# Fitting a helical minibinder to an ESAT-6-like protein

The binding site on this ESAT-6-like protein from Chloroflexota is a long, mostly helical surface where aliphatic and aromatic side chains lie among charged ones. A binder must cover the nonpolar groups without crowding them, while leaving the charges either a partner or access to water.

Target sequence: MDKVQMKYEELEQIATRLAEWSSRTQAAGQKFRQQFQVLQGGGWIGRGFDKFADESESLLLPAVQKLEDVLEQVSNIIRQSVERMQQAEEEARGRFNF

The starting binder has 81 residues and meets the site with two helices and their connecting loop.

Starting sequence: MSKKEKMKFYAKLLKDLVSEASDIISDALSDLNSIDDEVLSGPEAKIKRKAEEDVKDVLKRLKRKSDLIDDFIDEIDDDDD

Backbone model:
Amino acid sequence: MDKVQMKYEELEQIATRLAEWSSRTQAAGQKFRQQFQVLQGGGWIGRGFDKFADESESLLLPAVQKLEDVLEQVSNIIRQSVERMQQAEEEARGRFNF
Amino acid sequence: MSKKEKMKFYAKLLKDLVSEASDIISDALSDLNSIDDEVLSGPEAKIKRKAEEDVKDVLKRLKRKSDLIDDFIDEIDDDDD
Repeated sequence: MDKVQMKYEELEQIATRLAEWSSRTQAAGQKFRQQFQVLQGGGWIGRGFDKFADESESLLLPAVQKLEDVLEQVSNIIRQSVERMQQAEEEARGRFNF
Repeated sequence: MSKKEKMKFYAKLLKDLVSEASDIISDALSDLNSIDDEVLSGPEAKIKRKAEEDVKDVLKRLKRKSDLIDDFIDEIDDDDD
């Protein structure tokens, strides 16, 4: 296996892991919101909690959602790049035979 | 378990979730950094760099949340006197 093929395999593994990190990021965001809501329902009230709650809903969780989306996007981009490079290599090889 | 003890217990659980999220997202940053931009088009490389920025932003926000949770736990303890 030459260096180009080993690079494709490494990139495919990275794309797979990024999709997994995207899924786990989404799950972590859901767990954070669920546990945060338990604290709200359990009577955590006071001077700092309202700001904590507002920042979690308006800043953190949207940033987590954006991160989830972009990790999936990069995963897809890597897979597409590998496909383009493999197609170009096959076309070069095919021209020699046809 | 008292209301105060329950609040403290759940705050510590929330901090554990923040730590878990930080680990996941740090691993994502490592994988993003390992991608050689030579395999990406110009627009694709910009998206990857945006992802790296978004990872760093989320990590910073998680650190802030961890610190705020610690402050809340300390406030609960101070109110006990």

All structures and binding effects described here are computed, not measured. Each variant is compared with its parent, the best design so far, and its edits carry forward only if it improves on that parent.

## Tyr10 to Leu, Asp31 to Glu and Lys50 to Glu

In the binder's first helix, Tyr10 touches target Val38 and Leu39, while Asp31 forms a salt bridge with target Arg17 and a hydrogen bond to Trp21. Lys50, in the second helix, lies near the like charge of target Lys66. Incorporating these edits is predicted to reduce affinity sharply.

Leu10 trades target Val38 for Gln35, and Glu50 finds no stable partner. Glu31 keeps the salt bridge but loses the hydrogen bond, one possible cause among the three edits.

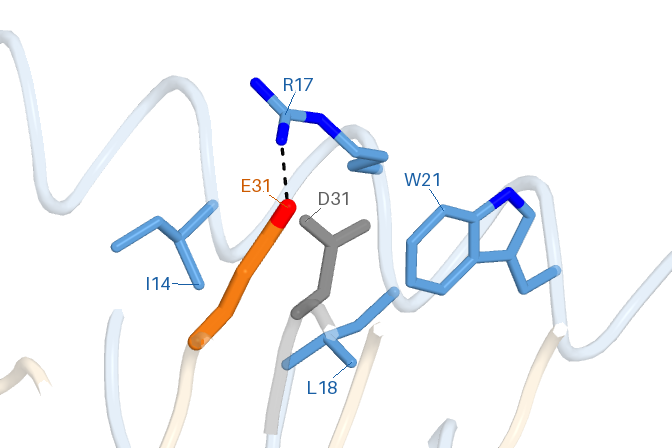
Asp31 to Glu is shown with the old side chain in gray, the new one in orange, and target Ile14, Arg17, Leu18 and Trp21 in blue. The close-ups each come from a single predicted structure, whose polar contacts are dashed; the text follows the consensus of the predictions, so the two can differ.

## Ala11 to Ile, Lys48 to Met and Ala51 to Trp

Ala11, in the first helix, grazes target Leu39 and Trp44. In the second, Lys48 grazes target Val74 and Ala51 rests on target Val70. The prediction classifies this variant as strongly affinity-reducing.

Ile11 reaches target Phe52, Met48 meets target Val74 and Ile78, and Trp51 spreads from target Val70 to Ile77. However, binder Leu14 loses target Gln35 and Leu39, suggesting that the added bulk disturbs the fit.

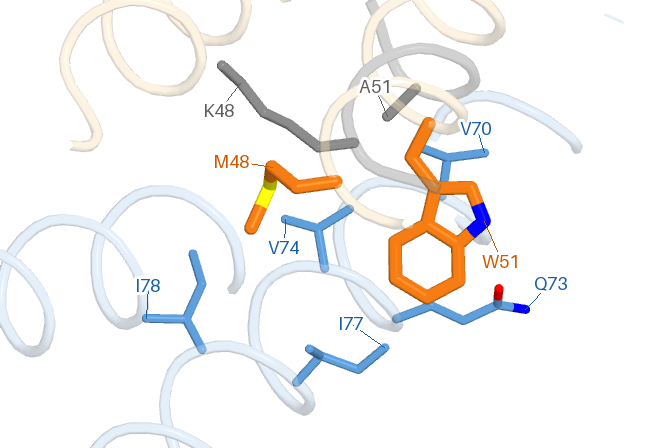
Ala51 to Trp and Lys48 to Met are shown with target Val70, Gln73, Val74, Ile77 and Ile78.

## Asp31 to Glu and Val39 to Glu

Asp31 links target Arg17 and Trp21, while Val39, in the loop, touches target Leu11 and Met85 and makes a backbone hydrogen bond to Ser81. Set against the parent, this variant shows far inferior predicted binding.

The binder shifts, leaving Glu31 only brushing target Ile14 and Glu39 without a lasting contact. Both variants containing Glu31 fare badly, which suggests that the shorter Asp fits better, although neither isolates the edit.

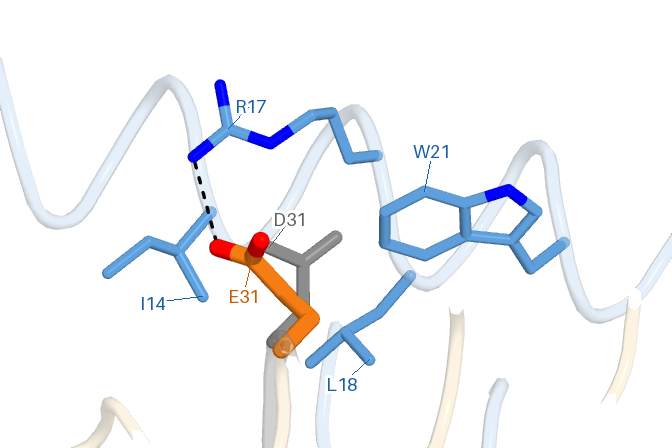
Asp31 to Glu is shown with target Ile14, Arg17, Leu18 and Trp21.

## Phe72 to Leu

Phe72, late in the second helix, lies against target Trp44, Gly48, Phe49 and Phe52. Incorporating Leu is expected to leave affinity about the same. Leu reaches the same residues, so an aromatic ring appears unnecessary in this parent.

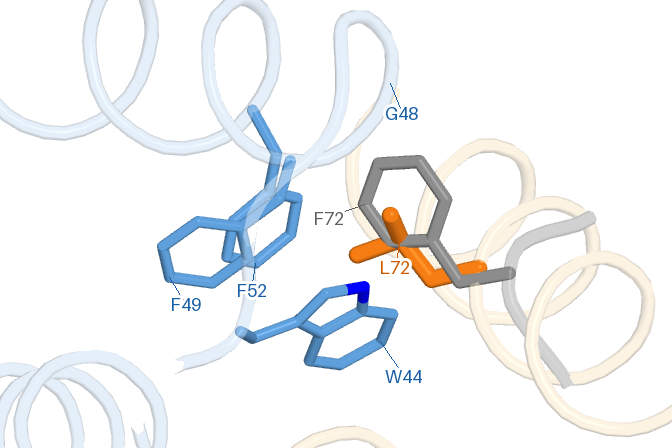
Phe72 to Leu is shown with target Trp44, Gly48, Phe49 and Phe52.

## Ile47 to Phe and Leu62 to Met

In the second helix, Ile47 touches target Gln73 and Ile77, and Leu62 touches target Leu60. The computed classification is affinity-neutral.

Met62 keeps the same partner. Phe47 adds target Val70 and Val74, but binder Ala51 loses its contact with that Val70, so packing may simply be redistributed.

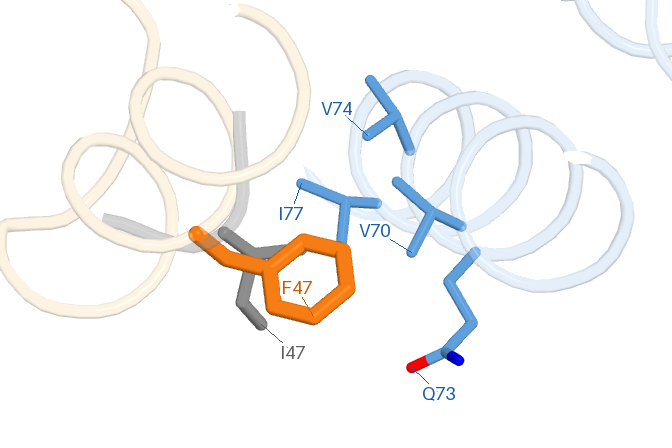
Ile47 to Phe is shown with target Val70, Gln73, Val74 and Ile77.

## Leu32 to Met

Leu32, in the first helix, sits among target Leu18, Leu71 and Val74. Compared with the parent, the variant's modelled binding is far inferior.

Met32 misses target Leu71, and binder Asp31, Ala51 and Val58 each lose some packing. Branched Leu probably fills this nonpolar patch better than flexible, unbranched Met.

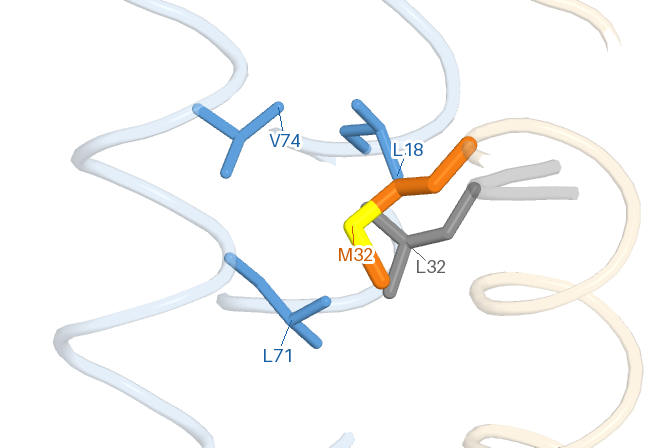
Leu32 to Met is shown with target Leu18, Leu71 and Val74.

## Leu17 to Met and Arg61 to Gln

Leu17, in the first helix, contacts target Lys31 and Gln35, and Arg61, in the second, contacts target Leu59 and Leu60. Incorporating both edits is predicted to make little difference to affinity.

Both replacements keep those partners. Gln61 adds a hydrogen bond to the target Leu60 backbone, perhaps offset by the bonds that binder Lys65 loses to target Phe52 and Ser56.

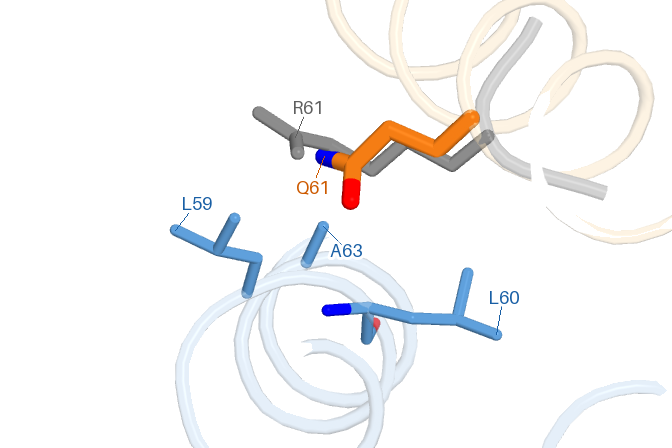
Arg61 to Gln is shown with target Leu59, Leu60 and Ala63.

## Ala28 to Trp and Val58 to Ile

Ala28, in the first helix, nestles against target Trp21 and Leu71. Val58, in the second, meets target Ala63, Val64 and Leu67. This variant is predicted to be strongly affinity-reducing.

The binder cannot be placed reliably, so its new contacts are unknown. Crowding by Trp in a space suited to Ala is plausible, but Ile58 may also contribute.

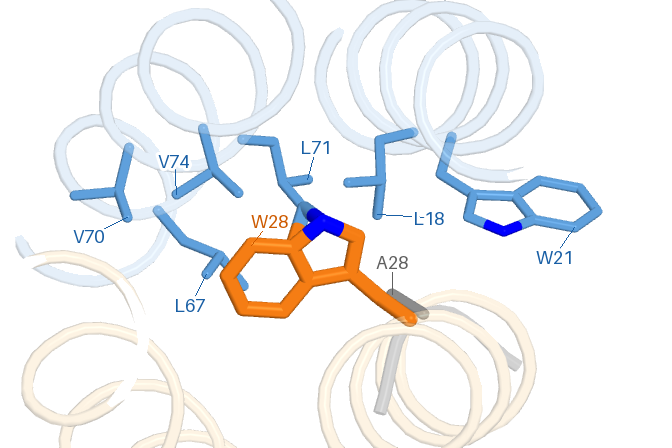
Ala28 to Trp is shown with target Leu18, Trp21, Leu67, Val70, Leu71 and Val74.

## Asp27 to Asn

Asp27, in the first helix, lies against target Trp21. Set against the parent, the variant has superior predicted binding and becomes the new parent.

Asn27 keeps the contact, and binder Asp31 gains target Leu18. A neutral amide probably costs less than a carboxylate to shield from water beside the indole ring.

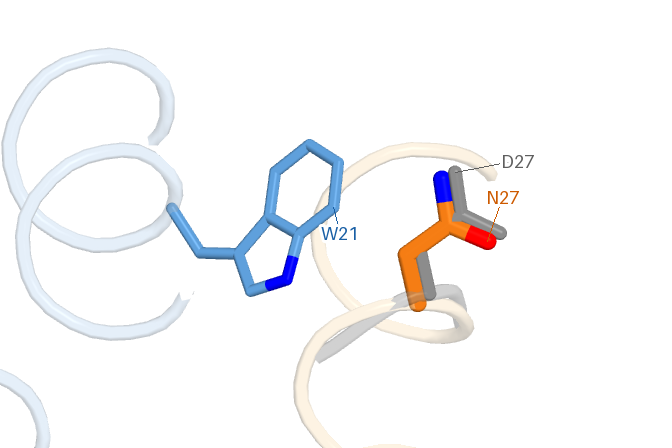
Asp27 to Asn is shown with target Trp21.

## Val39 to Asp and Asp54 to Leu

Val39 now touches target Leu11 and bonds through its backbone to Ser81. Asp54, in the second helix, forms a salt bridge with target Lys66. Incorporating the pair is predicted to boost affinity, and both edits carry forward.

Asp39 keeps the backbone bond and gains a salt bridge with target Lys7. Leu54 gives up charge pairing to lie along target Lys66 and Leu67. Either the loop's new ion pair or the added nonpolar cover could explain the gain.

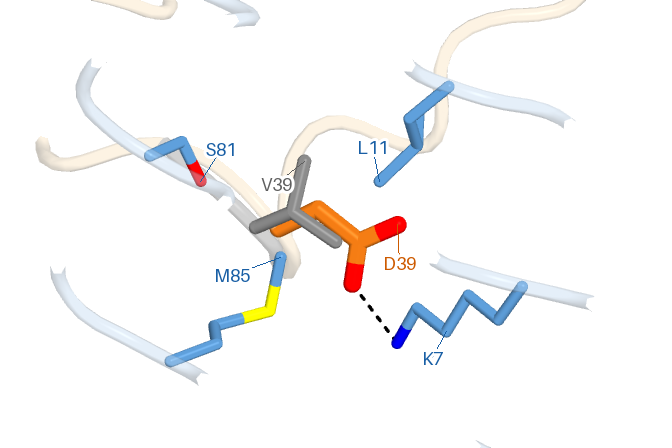
Val39 to Asp is shown with target Lys7, Leu11, Ser81 and Met85.

## Leu17 to Thr and Glu52 to Gln

Leu17 contacts target Lys31 and Gln35, whereas Glu52, in the second helix, has no consistent partner. The computed classification is affinity-enhancing, making this variant the parent.

Thr17 touches target Lys31 and Phe32 and hydrogen-bonds to Gln35, so its methyl and hydroxyl seem suited to this mixed surface. Gln52 still lacks a partner, though removing a charge may also help.

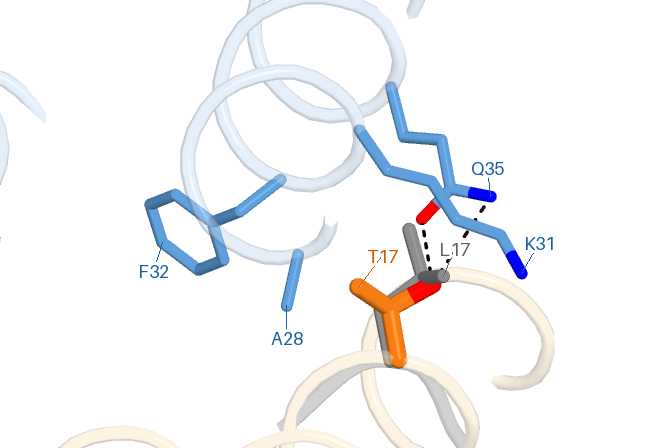
Leu17 to Thr is shown with target Ala28, Lys31, Phe32 and Gln35.

## Ser41 to Thr

Ser41, in the loop, only brushes target Arg84. The variant's modelled binding is essentially indistinguishable from the parent's. Thr41 is equally peripheral, so its extra methyl probably has little to bury against.

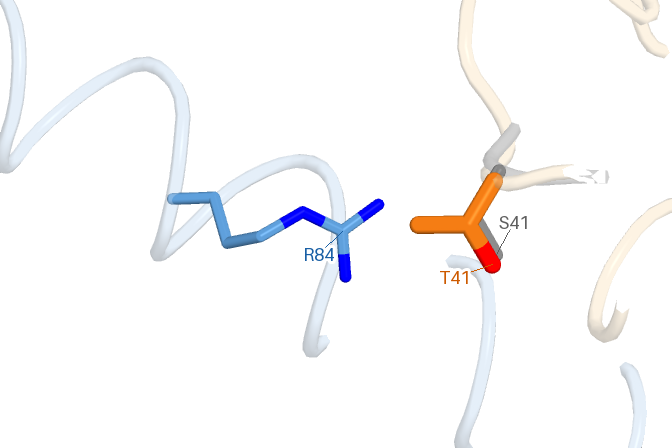
Ser41 to Thr is shown with target Arg84.

## Ala21 to Pro, Leu54 to Tyr and Phe72 to Leu

Ala21, within the first helix, grazes target Ala28. Leu54 covers target Lys66 and Leu67, and Phe72 now touches target Trp44. Incorporating these edits is expected to reduce affinity greatly.

Pro21 settles against target Ala28, Tyr54 adds packing and a hydrogen bond to the target Ala63 backbone, and Leu72 trades target Trp44 for Gly48. These contacts do not readily explain the loss. Proline's tendency to disrupt helices is a plausible cause, though it is not tested alone.

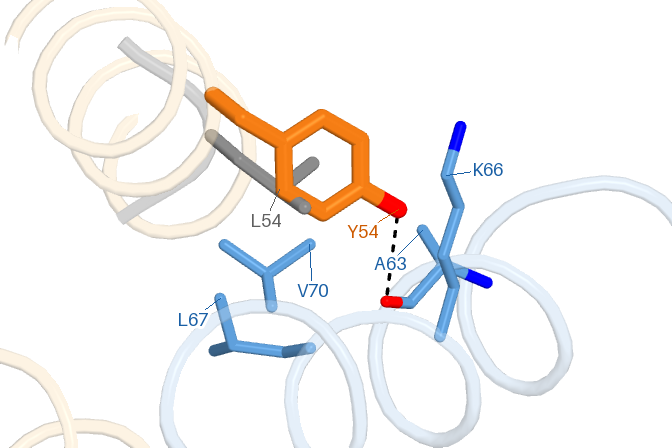
Leu54 to Tyr is shown with target Ala63, Lys66, Leu67 and Val70.

## Met7 to Phe and Tyr10 to Leu

Early in the first helix, Met7 meets target Gly43 and Trp44, and Tyr10 meets target Val38 and Leu39. The prediction classifies the variant as affinity-neutral.

Phe7 adds target Leu39 and Gly42, while Leu10 loses target Val38. The changes may cancel, or both may matter little.

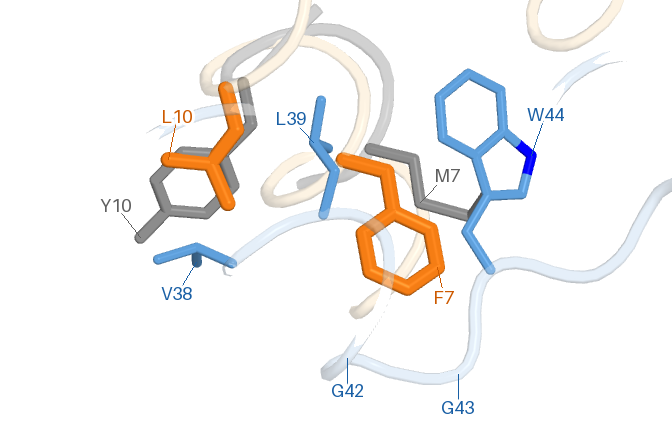
Met7 to Phe and Tyr10 to Leu are shown with target Val38, Leu39, Gly42, Gly43 and Trp44.

## Met7 to Asp and Arg61 to Gln

Met7 rests on target Gly43 and Trp44, and Arg61 on target Leu59 and Leu60. Against the parent, this variant's predicted binding is about equal.

Asp7 retains only target Gly43, and Gln61 again bonds to the target Leu60 backbone. Both positions appear tolerant of different chemistry.

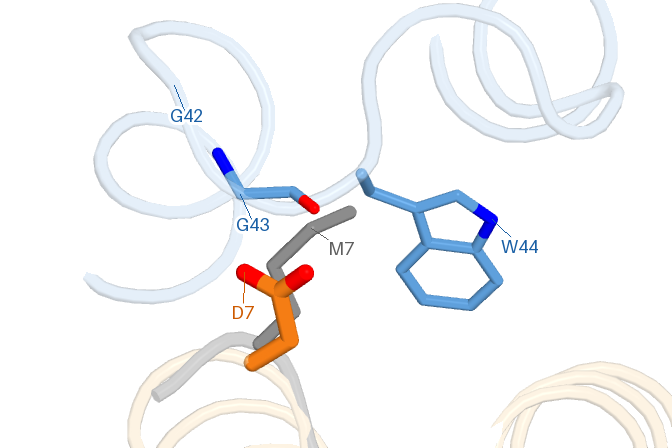
Met7 to Asp is shown with target Gly42, Gly43 and Trp44.

## Asp39 to Glu and Ile47 to Phe

Asp39 engages target Lys7 and Ser81, while Ile47 touches target Gln73 and Ile77. Incorporating these edits is not expected to alter affinity appreciably.

Glu39 preserves both polar interactions and touches target Leu11, and Phe47 again adds target Val70 and Val74. Either acid seems acceptable at position 39 here, further implicating Glu31 in the earlier loss with Glu39.

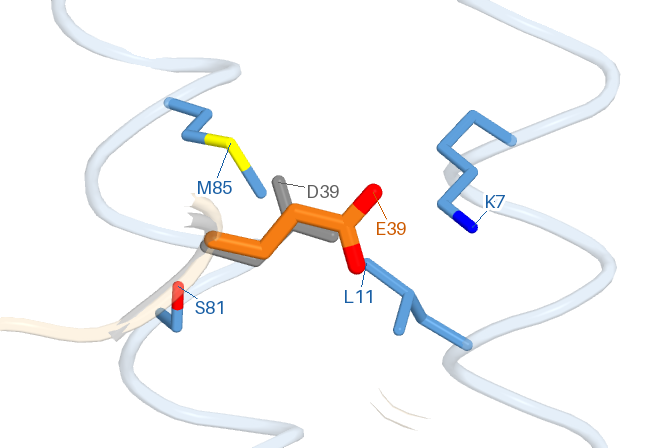
Asp39 to Glu is shown with target Lys7, Leu11, Ser81 and Met85.

## Leu14 to Phe

Leu14, in the first helix, is surrounded by target Phe32, Gln35, Phe36, Leu39 and Phe52. The computed classification is affinity-reducing.

Phe14 loses target Leu39. Farther away, binder Leu32 loses target Leu71, and binder Lys65 loses its salt bridge with target Glu55. The larger ring may wedge the helices out of their preferred fit.

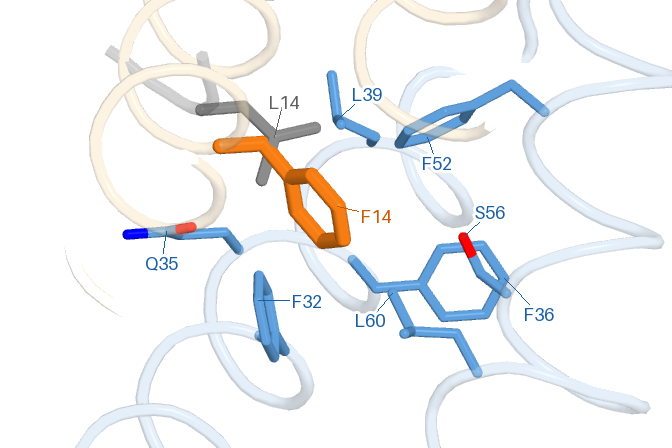
Leu14 to Phe is shown with target Phe32, Gln35, Phe36, Leu39, Phe52, Ser56 and Leu60.

## Leu14 to Ala, Val55 to Ala and Lys65 to Thr

Leu14 occupies that same aromatic cluster. In the second helix, Val55 touches target Leu67, while Lys65 contacts target Leu60, pairs with Glu55 and hydrogen-bonds to Ser56 and the Phe52 backbone. Set against the parent, the variant has superior modelled binding, and all three edits carry forward.

Ala14 touches only target Phe32, and Ala55 keeps target Leu67. Thr65 gives up the polar bonds and lies against target Phe32, Phe52 and Leu60, while binder Lys3 gains target Gly43 and Trp44. Smaller side chains may let the helices seat better, but no single edit can be credited.

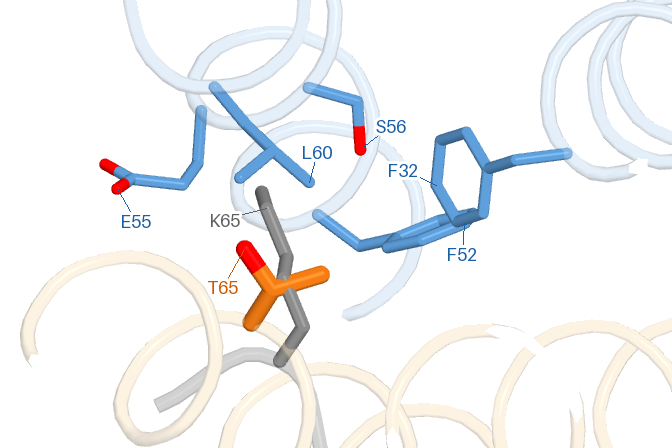
Lys65 to Thr is shown with target Phe32, Phe52, Glu55, Ser56 and Leu60.

## Lys48 to Arg

Lys48 makes only glancing contact with target Val74. Incorporating Arg is predicted to leave affinity much the same. Arg48 keeps both the charge and the marginal contact, which probably explains the similarity.

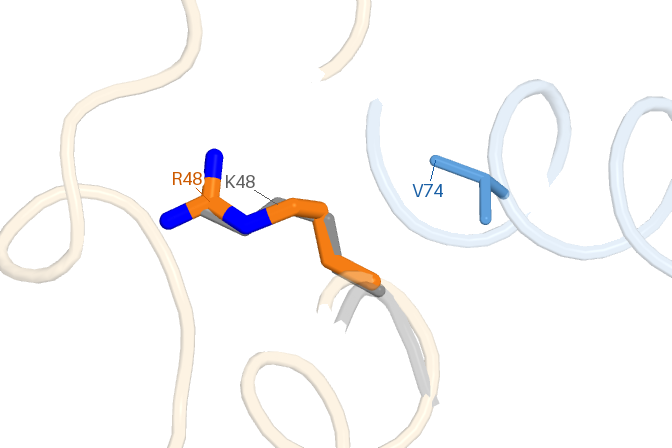
Lys48 to Arg is shown with target Val74.

## The resulting design

The best design combines Leu14 to Ala, Leu17 to Thr, Asp27 to Asn, Val39 to Asp, Glu52 to Gln, Asp54 to Leu, Val55 to Ala and Lys65 to Thr. Its predicted binding is far better than that of the starting binder, and its interface is modelled with confidence.

Final sequence: MSKKEKMKFYAKLAKDTVSEASDIISNALSDLNSIDDEDLSGPEAKIKRKAQELAKDVLKRLKRTSDLIDDFIDEIDDDDD

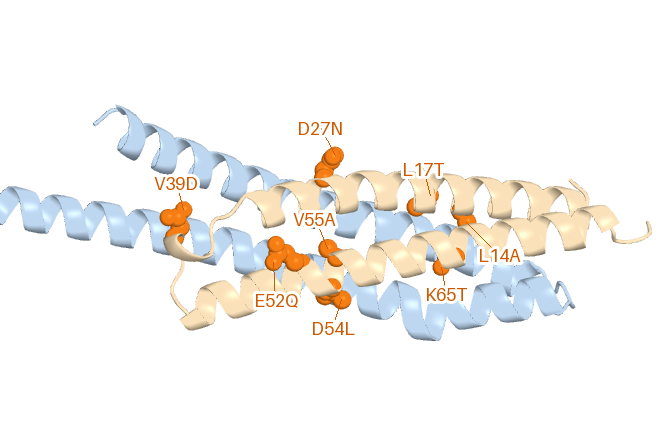
The final complex is shown with the target in pale blue, the binder in pale orange and the side chains that differ from the start as orange spheres.

## What the target wants from a binder

The predictions favor a closely fitted nonpolar core, with binder Leu32 against target Leu18, Leu71 and Val74, and a small residue at binder position 28 beside target Trp21. Binder Ala14, Ala55 and Thr65 are favored as a compact set facing target Phe32, Phe52 and Leu67. A nonpolar side chain at binder position 72 covers the region around target Trp44.

Among polar residues, the predictions favor neutral Asn27 beside target Trp21, and Asp31 linking target Arg17 and Trp21. An acid at binder position 39, near target Lys7, is favored together with Leu54 on the binder's second helix. Binder Thr17, bonded to target Gln35, is favored together with binder Gln52.

The clearest edits to avoid are Leu32 to Met and Leu14 to Phe, each of which weakens predicted binding alone. Binder Glu31, Pro21, Trp28 and Trp51 are also suspect, though seen only in combinations. Overall, the predictions favor side chains that fit the available space over larger ones that merely touch more of the target.